Stepwise substitutions in a minibinder against 2-phospho-L-lactate guanylyltransferase

The target was 2-phospho-L-lactate guanylyltransferase from Natronomonas pharaonis.

Target sequence: MDVLVPFAAREPKTRLAGTLDADERAAFARAMLLDVCDAVEAAGGEPTVLATEPLAIEQPVVVDKRPLTPAIDAHLSPPAAVVMADVALVTPAALRRLFATTGDVVIAPGLGGGTNALVVRADGFTVDYHGTSVRDHRRAAEGAGIDARSVDSFRLAVDIDEPTDLAEVLLHGDGRSADWLKNAGFRLAETDGRTTVERRG

Starting binder: MKYKALSVKPIQENGEKFLRITFENLETGEIKSAKAFEDNDIIAEGAPGSREGYRFLFKILKENIDKLRKFPLK

This is the structural model for those sequences.
């Protein structure tokens, strides 16, 4: 499976700015990117990182400064998949289940209504990564006469975007991004009965 | 608690084993199912997943992981 992994290399993860400084956000975002690429490779896929800036990584990199939708549209050649670079809980088995799901379009929804992973096997499908993009992708499939299926997978549904999401990486992750958080001093904590993270020097 | 587990059954499909968890949303009465796998993935069936729902199902998986590990694949 050819897999595009879009990556915003410049100023990544700005919602984490209260918790991580700019250099830390870049390092953490890179760790998550590499976790996704490692899982794609272990699932038998071939990742290509579609980045907004040049990257020094072992995987193939295509630089495209366009917004997400036109950049993906220009490089997506069915059959192919798109997996977001912040799906830090991804496992090879979750991706294998996604890739094995039959259908011309298969959507892995994010908890916030975005499209965290997408498999496109039909030529008539147009991507749309705006807002709650799951609805837009279902609508695009309907408009093309294509039956879209969903895989509501926990491993694919969690994208790491806000400070409260960091707890998920510590609870469920075991890759580079989990190790990065631990080495940066993050630990699980409880505040008002909720599992959160705290940082220790 | 918003959810209650009704049954937890080990299943084999397509060369892979999982727990099928049937559960009720106690606020709505809705009965749903999910598949829970050894890699700690959970696939919600019949409706979109939610953070609270996945957290509940992950707890059920952890409580029953030995049942899944002992279930023969072949």
């Amino acid at each position: 499976m050819d897999v595009l992994v879009p990556f915003a290399a410049r100023e990544p993860k700005t919602r984490l700015a209260g918790t991580l400084d700019a250099d830390e956000r870049a390092a953490f975002a890179r760790a998550m990117l590499l976790d996704v690429c490692d899982a794609v490779e272990a699932a038998g896929g071939e990742p290509t990182v579609l980045a907004t800036e040049p990257l020094a990584i072992e995987q193939p990199v295509v630089v495209d400064k366009r917004p997400l939708t036109p950049a993906i549209d220009a490089h997506l050649s069915p059959p192919a998949a798109v997996v977001m670079a912040d799906v830090a809980l991804v496992t090879p088995a979750a991706l294998r289940r996604l890739f094995a799901t039959t259908g011309d379009v298969v959507i892995a929804p994010g908890l916030g209504g975005g499209t965290n992973a997408l498999v496109v096997r039909a030529d008539g499908f147009t991507v749309d990564y705006h807002g709650t993009s799951v609805r837009d992708h279902r609508r695009a499939a309907e408009g093309a006469g294509i039956d879209a299926r969903s895989v509501d997978s926990f491993r694919l549904a969690v994208d790491i975007d806000e400070p409260t999401d960091l707890a998920e990486v510590l609870l469920h992750g075991d890759g580079r991004s989990a190790d990065w958080l631990k080495n940066a001093g993050f630990r699980l904590a409880e505040t008002d009965g909720r599992t959160t993270v705290e940082r220790r020097g | 608690m918003k959810y209650k587990a009704l049954s937890v059954k080990p299943i084999q499909e397509n060369g892979e084993k999982f727990l099928r968890i049937t559960f009720e949303n106690l606020e709505t009465g809705e009965i749903k199912s999910a598949k829970a796998f050894e890699d700690n993935d959970i696939i919600a069936e019949g409706a979109p997943g939610s953070r609270e729902g996945y957290r509940f199902l992950f707890k059920i998986l952890k409580e029953n992981i030995d049942k899944l590990r002992k279930f023969p694949l072949k």

Every structure below, and every gain, loss or lack of change, was computed rather than measured.

1. D41E+S50T changed the binder's strand residue Asp41, which formed a salt bridge with target Arg97, and loop residue Ser50, which grazed target Leu111. The pair was predicted to be neutral, so the starting design remained the parent. Glu41 lost the bridge but kept hydrogen bonds to target Ser153 and the backbone of Phe154 and Arg155, suggesting that either acid could serve there.

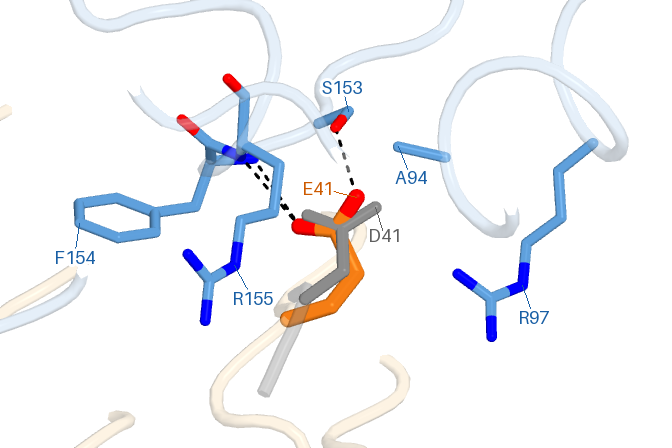
D41E, with the old side chain gray, the new one orange, and target residues including Arg97, Ser153 and Arg155 blue. In every panel, a dashed line is a polar contact in that particular model; the text goes by what most predictions agree on, which may be fewer bonds.

2. P48S+Y54W replaced a loop proline brushing target Asp152 and a helix tyrosine that lay against target Leu111 and Phe154 and hydrogen-bonded to the Asp152 backbone. The calculation disfavored the pair. Trp54 kept the packing but lost that bond, while Ser48 made a backbone hydrogen bond to target Asp152. The larger ring may have fitted less well.

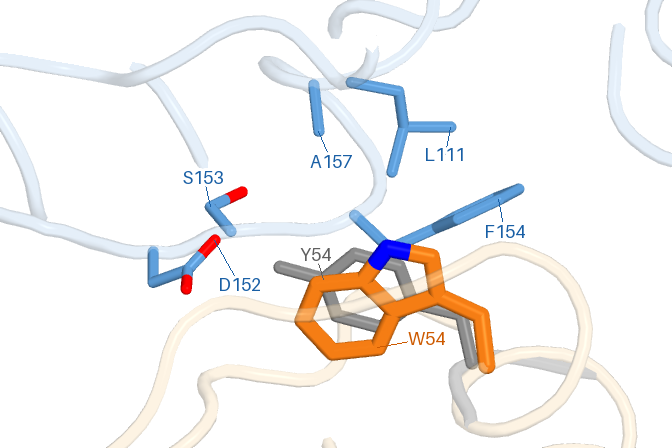
Y54W beside target Leu111, Asp152 and Phe154.

3. L26K+D41E+S50T+R55D repeated step 1 and also changed loop residue Leu26, which had no lasting target contact, and helix residue Arg55, which paired with target Glu168. This was a better predicted binder and became the parent. Glu41 behaved as before, and neither Lys26 nor Asp55 engaged the target. Comparison with step 1 points to one or both additions, though the contacts did not explain why.

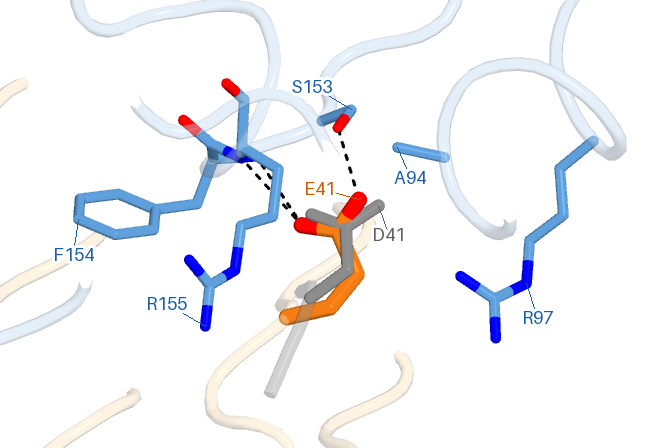
D41E beside target Arg97, Ser153, Phe154 and Arg155.

4. D39W+A44R altered loop residue Asp39 and strand residue Ala44, whose backbones hydrogen-bonded to target Arg155 and Asp152, respectively. The step was computed to be highly unfavorable. Both bonds survived, Trp39 reached target Ala93, and Arg44 leaned against target Asp152. Added bulk may have strained the strand pairing, but the contacts showed no clear cause.

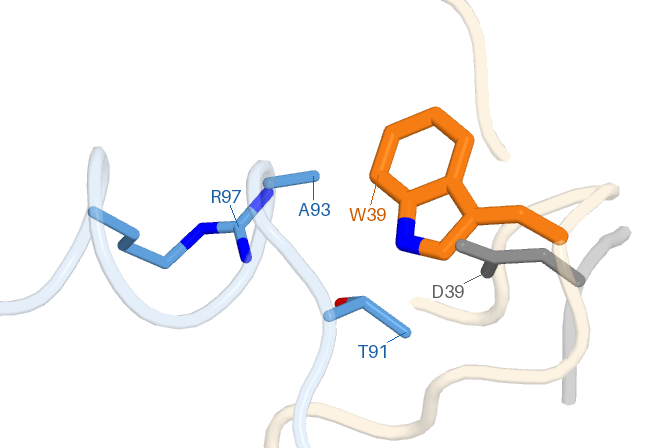
D39W near target Thr91, Ala93 and Arg97.

5. F37D+E41D replaced strand residue Phe37, which rested on target Arg97, and shortened the acid holding target Ser153 through Arg155. The result was a much poorer predicted binder. Both aspartates formed salt bridges with target Arg97. Since the two acids at position 41 had seemed interchangeable, losing the aromatic ring was the likelier cost.

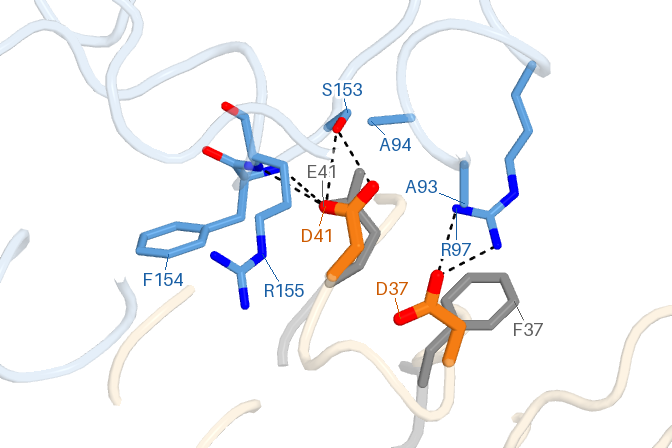
F37D+E41D with target Arg97, Ser153 and Arg155.

6. Y54L+F58M changed two helix aromatics: Tyr54, against target Leu111 and Phe154, and Phe58, against target Phe154 and His172. It was predicted to be strongly deleterious. The replacements kept those neighbors, but leucine could not hydrogen-bond to the target's Asp152 backbone. Hydrophobicity alone was apparently not enough for this patch.

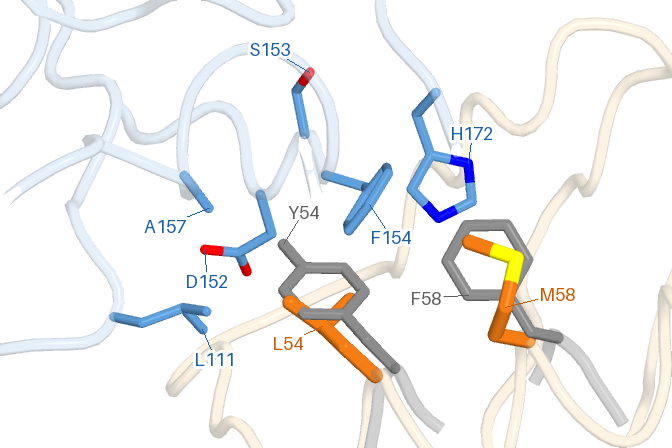
Y54L+F58M with target Leu111, Phe154 and His172.

7. E41D+A47L+F58M+N64H revisited Glu41, on target Ser153 through Arg155, and Phe58, on target Phe154 and His172. It also changed loop residue Ala47, which skimmed target Asp152, and the noncontacting helix residue Asn64. The set was slightly disfavored by the calculation. Asp41 bridged to target Arg97, Met58 retained its neighbors, and the other two made no lasting contact. The small penalty suggests that Y54L caused most of the loss in step 6.

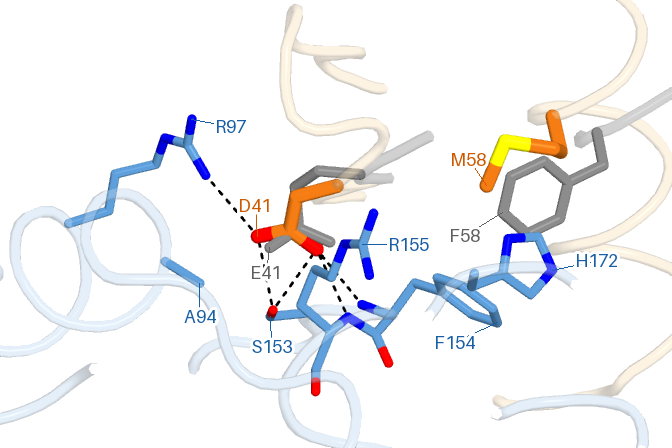
E41D and F58M with target Arg97, Phe154 and His172.

8. E16Q+I43E changed two strand residues: Glu16, salt-bridged to target Arg97, and Ile43, lightly touching target Arg97 and Asp152. The calculation strongly disfavored it. Gln16 nearly lost contact, while binder Glu43 and Glu41 both bridged to that arginine. The original bridge may have been better placed, or the clustered acids may have repelled one another.

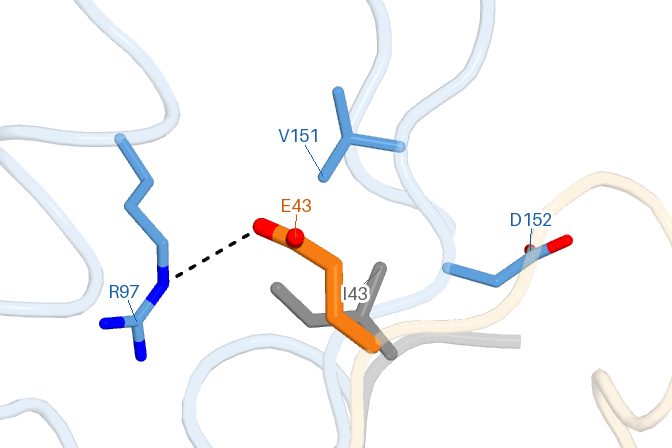
I43E near target Arg97, Val151 and Asp152.

9. A47S+G49L altered two loop residues at the fringe of target Asp152, with Gly49 also brushing target Leu111. The pair was predicted to be beneficial and was carried forward. The new residues made only glancing contacts, but binder Ile43 settled against target Ser153 and binder Arg51 against target Phe154. The loop may have helped by positioning its neighbors.

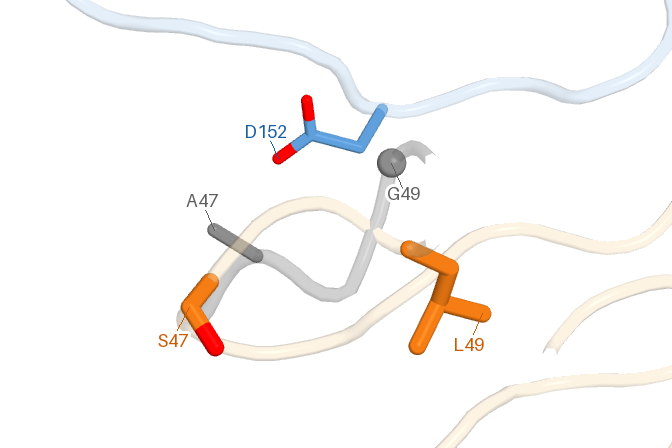
A47S+G49L near target Asp152.

10. F37Q+I43H replaced the ring lying on target Arg97 and the isoleucine now against target Ser153. A far poorer predicted binder resulted. Gln37 hydrogen-bonded to that arginine and His43 touched both target residues, but binder Glu16 lost its salt bridge. As in step 5, a polar contact seemed a poor exchange for aromatic packing.

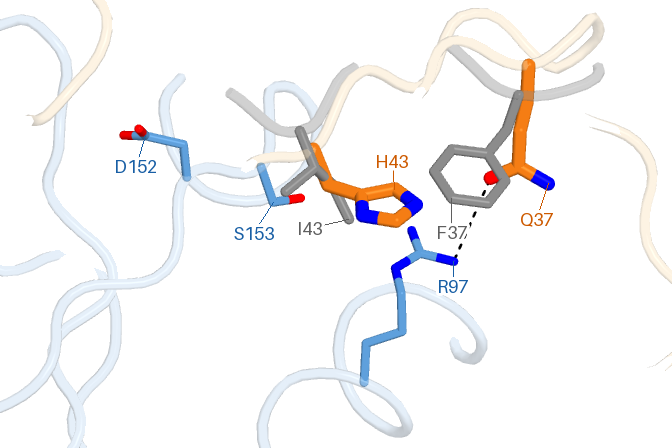
F37Q+I43H with target Arg97, Asp152 and Ser153.

11. I43Y+P48V changed the same isoleucine, on target Ser153, and the proline bordering target Asp152. The computed effect was neutral, and the parent stayed. Tyr43 contacted target Arg97 and Val151 and hydrogen-bonded to Thr101, while Val48 reached target Pro109. These gains may have been offset as binder Arg51 and Phe58 lost contact with target Phe154 and His172, respectively.

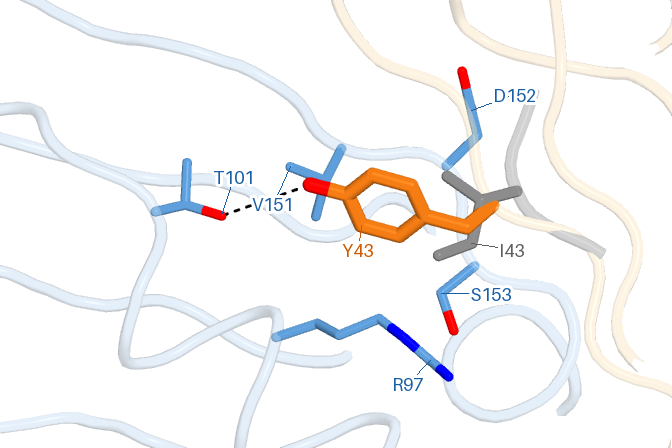
I43Y among target Arg97, Thr101 and Val151.

12. Q12E+E41D+I43Q+P48S changed the noncontacting strand residue Gln12, two residues touching target Ser153, and the proline near target Asp152. It was predicted to be neutral and was not kept. Glu12 stayed clear, Asp41 bridged to target Arg97, Gln43 remained on target Ser153, and Ser48 hydrogen-bonded to target Asp152. This apparent tolerance points toward Y54W as the problem in step 2.

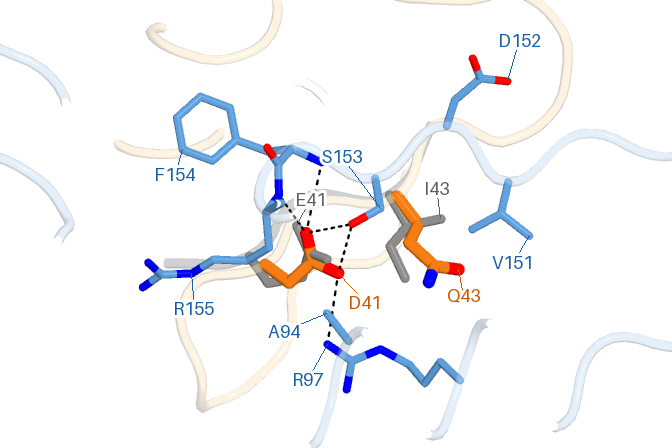
E41D and I43Q with target Arg97, Ser153 and Arg155.

13. G53Q+K59L replaced two helix residues that had no persistent target contact. The pair was computed to be slightly favorable and joined the parent. Neither new side chain engaged the target. Replacing glycine often stabilizes a helix, a plausible explanation, although the substitutions were not tested separately.

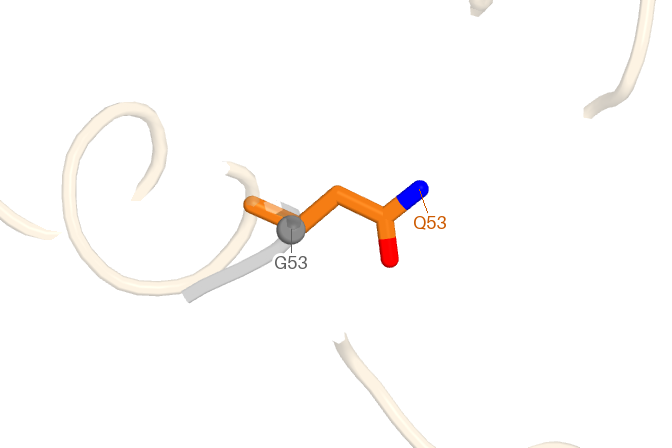
G53Q, with no target residue close enough to draw.

14. R51N+Y54V shortened two helix residues covering target Leu111 and Phe154, of which Arg51 also paired with target Glu168. The change was predicted to be severely deleterious. Asn51 lost the bridge and made only marginal contact, and Val54 kept only target Phe154. Both were probably too short to cover the patch.

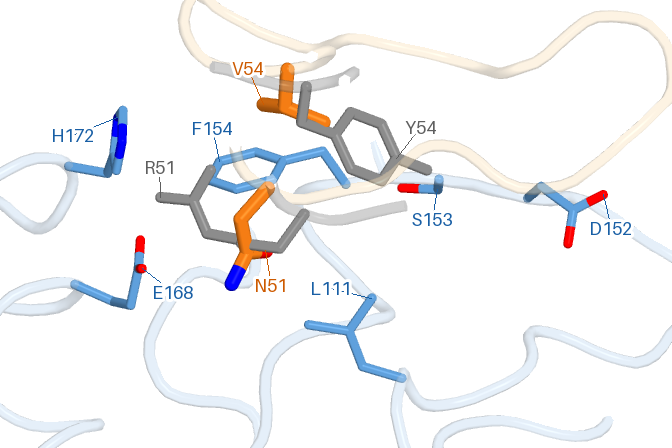
R51N+Y54V with target Leu111, Phe154 and Glu168.

15. E16Y+P48K replaced the glutamate paired with target Arg97 and the proline grazing target Asp152. It was computed to be unfavorable. Tyr16 lay against that arginine without a salt bridge, and Lys48 approached target Arg138. Lost attraction, new repulsion or both could account for the result.

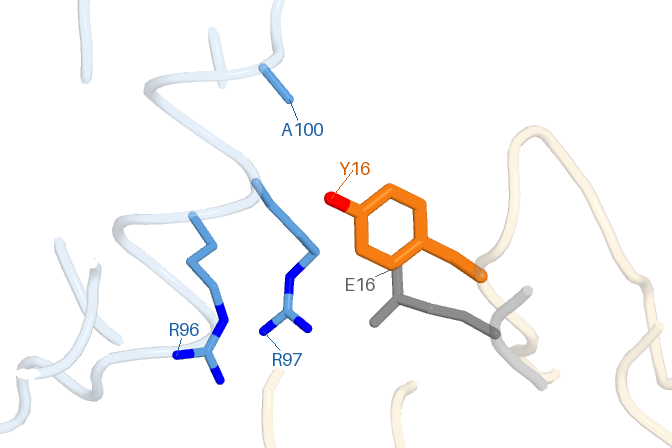
E16Y near target Arg96, Arg97 and Ala100.

16. S33A+P72K changed a strand serine and a loop proline, neither in regular contact with the target. The pair was predicted to be neutral and was not retained. Both replacements also stayed off the interface, which probably explains the lack of effect.

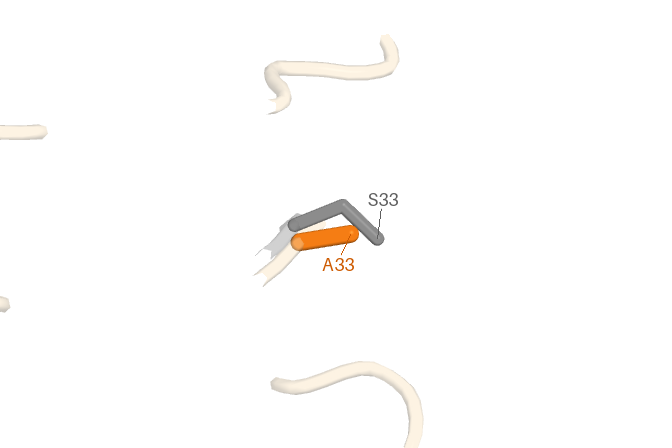
S33A, with no target residue within drawing range.

The best design came from step 13 and carried L26K+D41E+A47S+G49L+S50T+G53Q+R55D+K59L. It was a far better predicted binder than the start, with a confidently modelled interface.

Final binder: MKYKALSVKPIQENGEKFLRITFENKETGEIKSAKAFEDNEIIAEGSPLTREQYDFLFLILKENIDKLRKFPLK

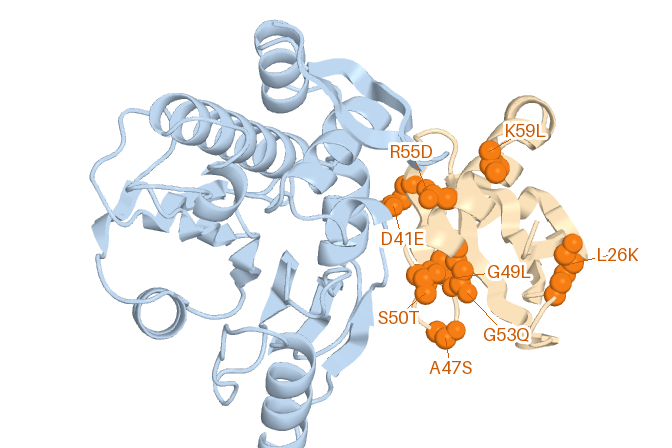
The final complex, with the target pale blue, the binder pale orange, and side chains that differ from the start as orange spheres.

The predictions favor a binder strand paired with target Asp152 through Arg155, using the backbones of binder Asp39, Asn40, Ile42 and Ala44 plus either acid at position 41. Around target Arg97, they favor an aromatic at binder position 37 and an acid at 16. On the binder helix, they favor Arg51 reaching target Glu168, Tyr54 covering target Leu111 and Phe154, and a hydrophobic residue such as Phe58 against target Phe154 and His172. Binder position 43 appeared to accept Ile, Tyr or Gln.

Substitutions always came in groups, so individual blame is inferred. Still, the predictions argue against replacing binder Glu16, Phe37, Arg51 or Tyr54, adding bulk at 39 and 44 together, or placing a positive charge at 48. Extra salt bridges to target Arg97 were no guarantee of improvement. The predicted gains came from keeping the core contacts while changing loop and helix positions around them.